# Side-chain swaps in a minibinder against an HTH merR-type domain-containing protein

The target was an HTH merR-type domain-containing protein.

Target sequence: MKSTRGATKSTPERSDTTYSIGELSARFGLATHVLRHWESVGLLTPATRVSGRRRYSPAHIARVALILHSKQVGLGLSRTRELLDACDGPGRRRVLRSHLDELDEQLTRIQTSKNLIAHVLDCRYEDFTECPRFRSEILAACGDNCE

Starting binder sequence: SEKEREIAELAQELKELLDAAELPSPAIGQIYSQLRNFYDSLMEDINAGPTEEEQEMKIKELKAMVEFTRELNRRVRNGASDSEAQRHFDEFMQ

The two are predicted to dock like this:
């Protein structure tokens, strides 16, 4: 019987389940040194050590999945750490909202660039820098940040 | 045992490859610093006395690190730029 480990109510038959670093990495198709890197930068910490060997829990499966999804959406190391370390739902939501706002700003910049190029491609002016629409779109793109 | 001896030989080879590295720039130096961190972390696990199954995984990991480090040493010796070295390392970290 496991003595005093804080077993969860949801998986008592799996409270003894642990994974080596190799087993955890293989589950996600990751090289083991990727997990070592994540540990060195503070994203992943073993649940315990048994005879000095790193052991990971089923909770670490969820943590690795979250790190991978965070990479997919472009959070970066600092924001990923903030997301993982958040103590509650509102904290995590704040991190994600901030990132969503950054993505929205990028989308706006991309759309503005596409619109300008599309205008240049359709423009009949010999020098497109003299086109009134081109000048108007530059002013709109600079509106909040231009002086 | 046979696996313990193979682990020791591979670990020694990796250490020798890291010690022989040429460090022409801070960027390449940082890559090798991370490889040394991986080496130290792996040696910690090895010194903890892995099970037979864990020994097989340690051998696979050591072989991958030896192969990567040997190839990185070769590229750096042949004049790889910082960006070439970083791209090679990023692929290894995938």
């Amino acid at each position: 019987m496991k003595s005093t480990r804080g077993a969860t109510k949801s998986t008592p038959e799996r409270s003894d389940t642990t994974y080596s670093i190799g087993e955890l990495s293989a589950r996600f198709g990751l090289a083991t040194h990727v997990l070592r890197h994540w540990e060195s930068v503070g994203l992943l910490t073993p649940a315990t050590r048994v005879s000095g060997r790193r052991r990971y829990s089923p909770a670490h499966i969820a943590r690795v999945a979250l790190i991978l999804h965070s990479k997919q959406v472009g959070l970066g190391l600092s924001r990923t750490r903030e997301l993982l370390d958040a103590c509650d739902g509102p904290g995590r939501r704040r991190v994600l909202r901030s990132h969503l706002d950054e993505l929205d700003e990028q989308l706006t910049r991309i759309q503005t660039s596409k619109n300008l190029i599309a205008h240049v491609l359709d423009c009949r002016y010999e020098d497109f820098t003299e086109c009134p629409r081109f000048r108007s779109e530059i002013l709109a793109a600079c509106g909040d940040n231009c002086e | 045992s046979e696996k313990e001896r193979e682990i020791a030989e591979l670990a020694q080879e990796l250490k020798e490859l890291l010690d022989a590295a040429e460090l022409p720039s801070p960027a390449i130096g940082q890559i090798y610093s991370q490889l040394r961190n991986f080496y130290d972390s792996l040696m910690e696990d090895i010194n903890a006395g892995p099970t037979e199954e864990e020994q097989e995984m340690k051998i696979k990991e050591l072989k991958a690190m030896v192969e990567f480090t040997r190839e990185l040493n070769r590229r750096v010796r042949n004049g790889a730029s910082d960006s070439e070295a970083q791209r090679h390392f990023d692929e290894f970290m995938q």

Every structure and every change in binding described here was computed, not measured.

## Q34N+E61D

Variant Q34N+E61D behaved in the predictions as a poorer binder than the starting design. Before the swaps, binder Q34 on helix 2 only grazed target H37, while binder E61 on helix 3 lay against target T32 and R36 and formed a salt bridge with the arginine.

The variant could not be placed reliably on the target. Both swaps kept the functional group but shortened its reach, so aspartate may have fallen short of R36, although neither swap was tested alone. The starting design remained the incumbent, the best design so far.

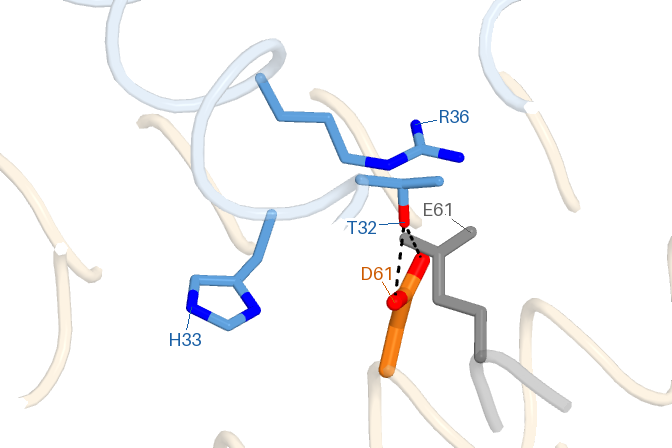
Binder swap E61D beside target T32, H33 and R36, with the old side chain in gray, the new one in orange and target residues in blue. Dashes in these pictures mark polar contacts in a single prediction; some don't hold up in repeat predictions, and the text doesn't count them.

## Q34F+L42I

When binding was modelled for Q34F+L42I, the result was a large gain over the incumbent. Binder F34 settled against target H37, which the glutamine had hardly reached. Farther along helix 2, binder I42 rested on target R36 as the leucine had. Elsewhere, binder E54 took over from A48 in packing against target R53 and lost its salt bridge to target R55, and binder E53 no longer sat near the like charge of target E23.

An aromatic ring offers a broad surface to a histidine, making F34 a plausible source of the gain, but the pair shared the credit. Both swaps were carried forward.

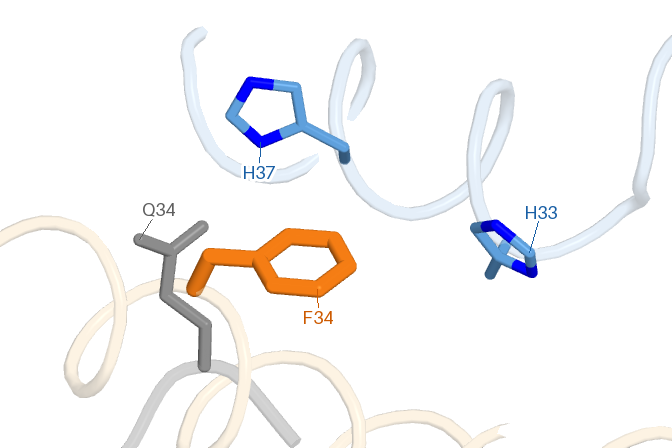
Binder swap Q34F with target H33 and H37.

## I42L+D45K

The thing to know about I42L+D45K was that it greatly weakened the predicted interaction. On the incumbent's helix 2, I42 touched target R36, and D45 formed salt bridges with target R36 and R54.

No dependable bound structure emerged. I42L merely restored a residue that the starting design had accommodated, so the likelier cause was D45K, which put a positive charge where an acid had engaged the arginines. Neither swap was kept.

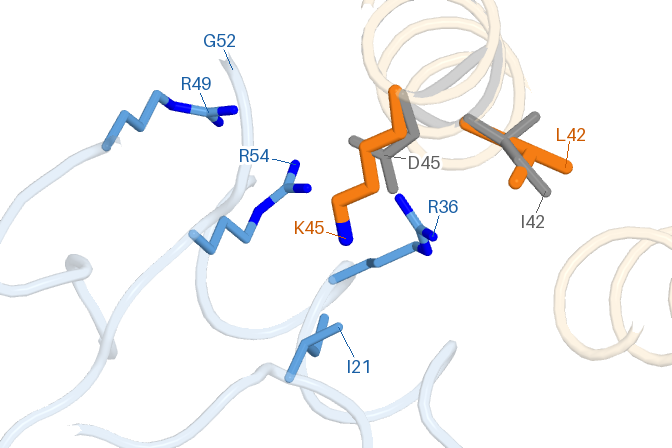
Binder swaps D45K and I42L laid onto the earlier design's pose, with target I21, R36, R49, G52 and R54.

## K58L

The computed verdict on K58L was that it probably made a better binder. Binder K58 on helix 3 had held its positive charge close to target R36. The leucine only brushed that arginine, and nearby binder E61 gained packing against target T32.

Because leucine added so little contact of its own, the benefit seemed to come from removing repulsion. K58L joined the incumbent.

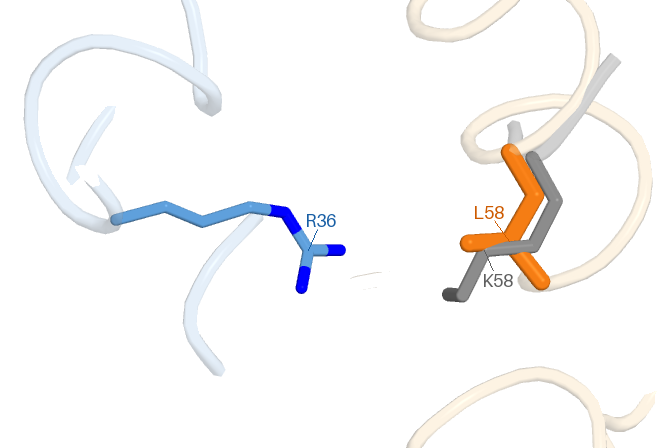
Binder swap K58L next to target R36.

## F34H+F89N

Introducing F34H+F89N brought a decline in predicted binding. In the current incumbent, F34 lay against both H37 and V41 of the target, and F89 on helix 4 also met H37. Binder H34 kept the contact with H37 but not V41, while N89 made no lasting contact. Binder N37 also came away from target S40.

Smaller, more polar residues apparently covered this patch less well than the phenylalanines, though the cost could not be divided between the swaps. The incumbent stood.

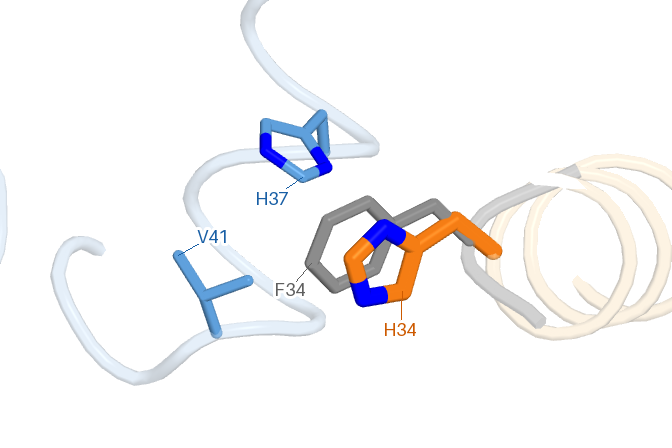
Binder swap F34H with target H37 and V41.

## F34S+E61N

Variant F34S+E61N was modelled as a compromised binder. Serine at binder position 34 gave up the ring's contacts with target H37 and V41. Binder N61 hydrogen-bonded to target T32, H33 and R36, but lacked the glutamate's salt bridge to R36 and its packing against T32. Among other shifts, binder E53 again approached the like charge of target E23.

The new hydrogen bonds evidently did not make up for what the pair removed, so the incumbent kept F34 and E61.

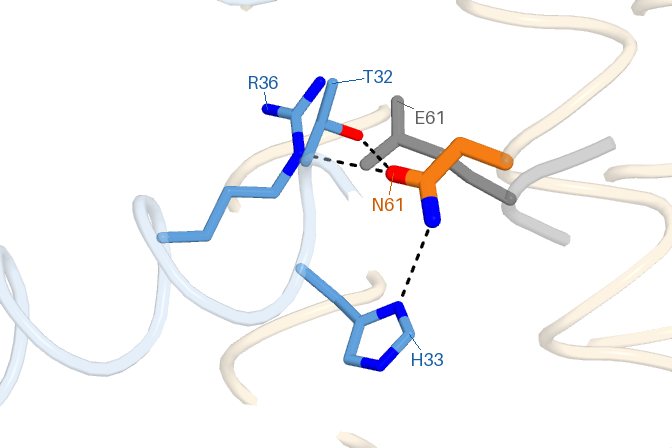
Binder swap E61N with target T32, H33 and R36.

## L58P+E61I

For L58P+E61I, computed binding showed a large loss relative to the incumbent. Both positions lay on binder helix 3, where L58 had skimmed target R36 and E61 had made a hydrogen bond to target T32 and a salt bridge to R36.

The variant's placement was too uncertain to read contacts from. Proline tends to disrupt a helix, and an isoleucine side chain can supply neither charge nor hydrogen bonds, so either swap could have done the damage. Both were dropped.

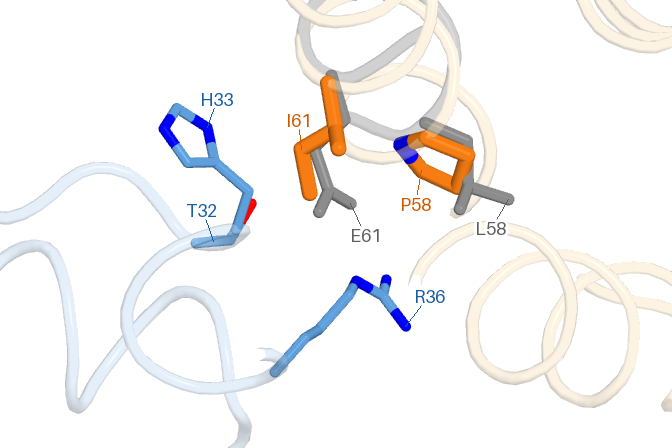
Binder swaps E61I and L58P overlaid on the earlier design's pose, with target T32, H33 and R36.

## I42E

The main point about I42E was that it sharply weakened the modelled interaction. Binder I42 had provided a nonpolar surface for target R36, and with glutamate there, no convincing complex was found.

An acid beside an arginine might look attractive, but binder D45 and E61 already paired with R36. Another carboxylate may have crowded those charges while removing the packing that both leucine and isoleucine had supplied. I42 stayed.

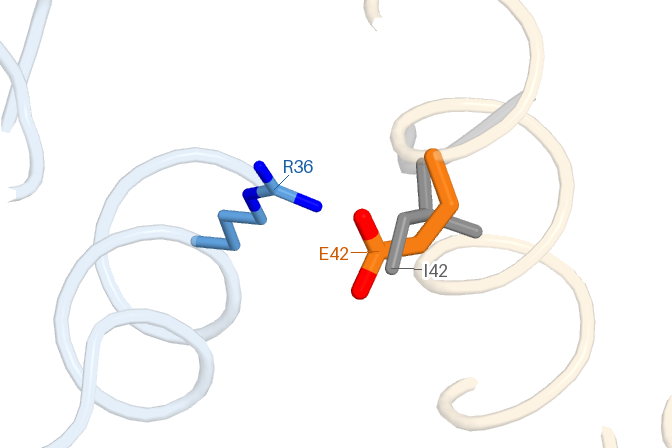
Binder swap I42E beside target R36.

## F34G+T69V

The predictions marked F34G+T69V as probably a worse binder. Glycine left binder position 34 with no side chain to reach target H37 and V41. Binder position 69, on helix 3, had no stable contact with the target as either threonine or valine. Farther off, hydrogen bonds from binder G49 to target R53 and from binder E61 to target T32 disappeared.

Loss of the ring was the simplest explanation, consistent with the histidine and serine variants, although an effect of T69V on the binder's fold could not be excluded. The incumbent was unchanged.

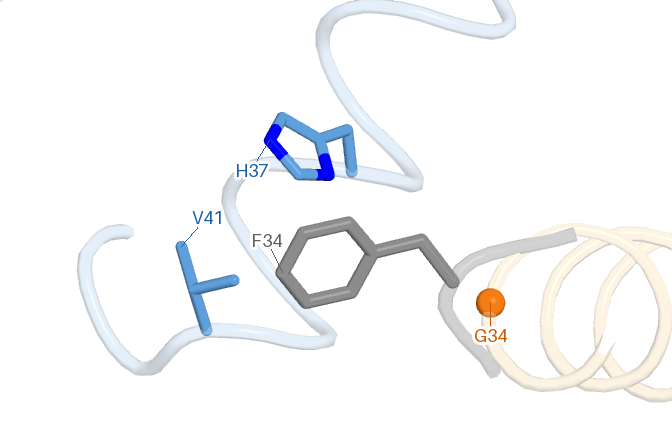
Binder swap F34G with target H37 and V41.

## D45N

Making the D45N swap produced a steep decline in predicted binding. Binder D45 had bridged target R36 and R54, and the asparagine variant yielded no trustworthy binding arrangement.

Asparagine is close to aspartate in size and can still hydrogen-bond, so this single swap pointed to the negative charge itself as the requirement. That reading also fitted the earlier variant containing D45K. D45 was retained.

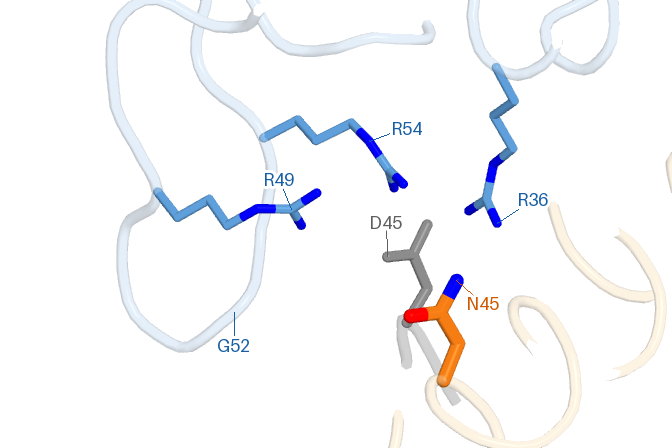
Binder swap D45N among target R36, R49, G52 and R54.

## S41K

Variant S41K behaved as a severely compromised binder in the modelling. Binder S41 on helix 2 had nestled against target R36 and hydrogen-bonded to both R36 and R54. The lysine stretched across target R36, E39, S40 and R54, making a salt bridge to E39 and a backbone hydrogen bond to R54.

However, it lost the hydrogen bonding to R36 and brought a positive charge close to R54. Those costs probably outweighed the wider contact, and the incumbent kept its serine.

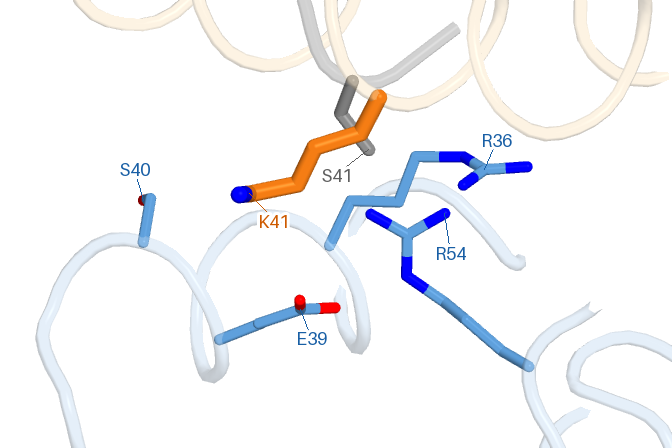
Binder swap S41K with target R36, E39, S40 and R54.

## E54K+F92R

The binding computed for E54K+F92R fell far below that of the incumbent. Binder E54 on helix 3 had leaned on target R53 and formed a salt bridge with it. Binder F92 on helix 4 had met target H33 through packing and a backbone hydrogen bond.

The prediction did not settle on a bound position. Both swaps added positive charge facing an arginine-rich surface, which suggested repulsion on top of lost contacts, but their separate effects remained unknown. Neither was adopted.

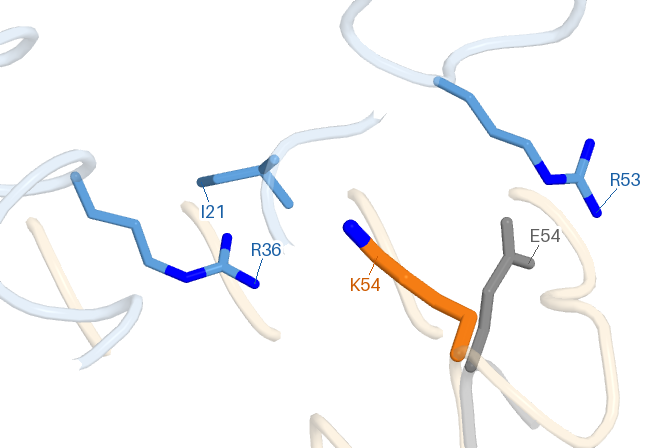
Binder swap E54K laid onto the earlier design's pose, with target I21, R36 and R53.

## S41D+E61W

The assessment of S41D+E61W was that it would probably bind far worse, and no credible complex was predicted. The swaps replaced residues that had held target R36 from separate helices: binder S41 through hydrogen bonds and binder E61 through a salt bridge.

Tryptophan removed a charge and added considerable bulk. Aspartate, though complementary to arginine, may have sat too near binder E44 and D45. With no new contacts to inspect, these remained conjectures, and the incumbent held.

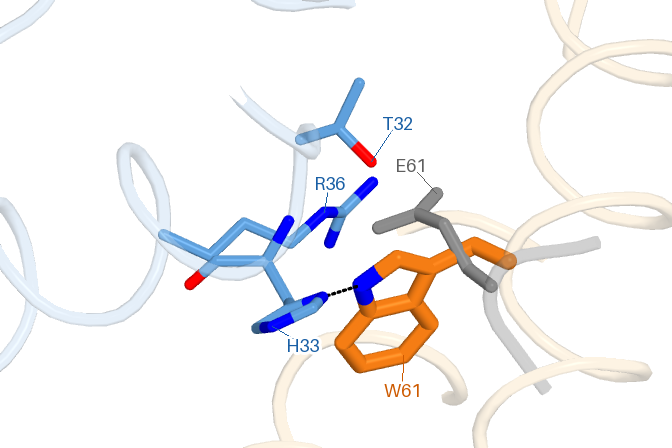
Binder swap E61W with target T32, H33 and R36.

## M93L

Introducing M93L gave no real shift in predicted binding. Binder M93 on helix 4 had touched target H33, V34 and H37, whereas leucine reached only H37. Binder A48 gained contact with target R53, while binder G49 and E61 lost their hydrogen bonds to target R53 and T32, respectively.

The thinner contacts did not explain the even result, which suggested some tolerance near the binder's C terminus. M93 remained in the incumbent.

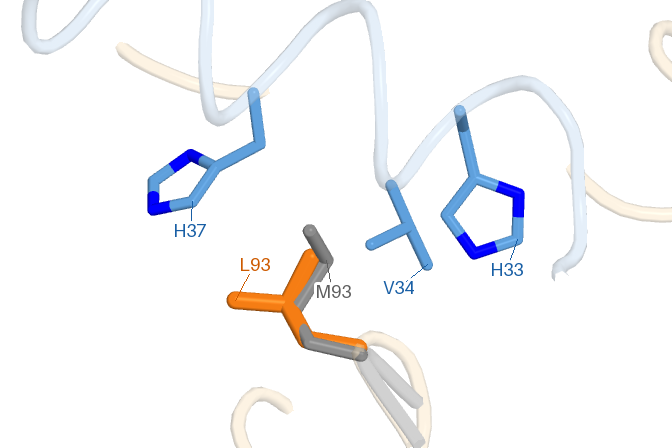
Binder swap M93L with target H33, V34 and H37.

## F38I

What mattered about F38I was that it strengthened the predicted interaction. In the incumbent, F38 on helix 2 had rested against target H33 and R36. Isoleucine preserved those contacts and also reached target H37.

The compact, branched side chain may have fitted this stretch of target helix better than a flat ring. Touching H37 was perhaps not the whole reason, since F38 had done so in the starting design. F38I was carried forward.

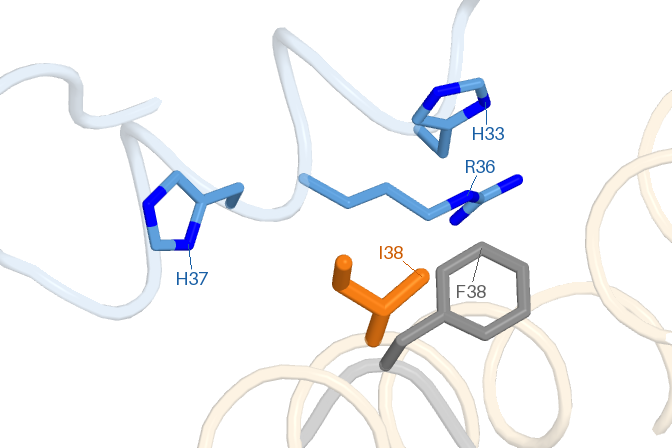
Binder swap F38I with target H33, R36 and H37.

## The best design

The best design overall carried Q34F+F38I+L42I+K58L. It was predicted to bind far better than the starting design, with a confidently modelled interface.

Final binder sequence: SEKEREIAELAQELKELLDAAELPSPAIGQIYSFLRNIYDSIMEDINAGPTEEEQEMLIKELKAMVEFTRELNRRVRNGASDSEAQRHFDEFMQ

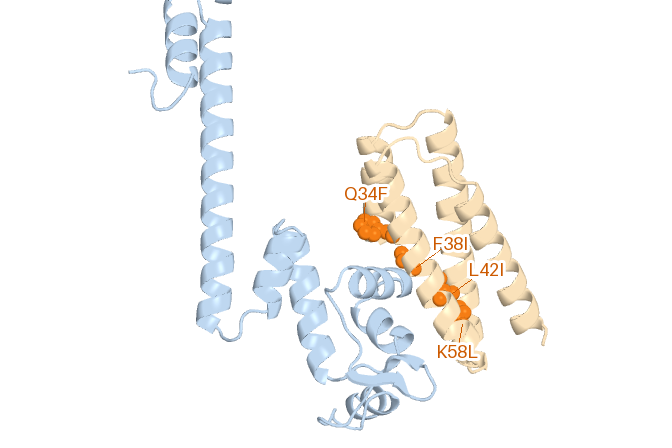
The whole final complex, with the target in pale blue, the binder in pale orange and the side chains that differ from the start as orange spheres.

## What this target wanted from a binder

The predictions favored acids facing the target's arginines: binder D45 with R36 and R54, E44 with R49 and R54, E61 with R36, and E54 with R53. The evidence was clearest for D45, since E54 and E61 changed only in paired swaps and E44 was never varied. Around target R36, the preferred binder residues were a small hydrogen-bonding serine at 41, an aliphatic side chain at 42 and an uncharged leucine at 58.

Along target H33, H37 and V41, the predictions favored nonpolar cover, with phenylalanine at binder position 34 and isoleucine at 38. Binder M65, F89, F92 and M93 completed that surface, and leucine served about as well at 93.

The changes to avoid, by these predictions, were adding positive charge near the arginines, neutralizing binder D45 and placing an acid at binder position 42. Variants that gave up binder F34 or E61, or put proline in helix 3, also fared worse, though each carried a second swap.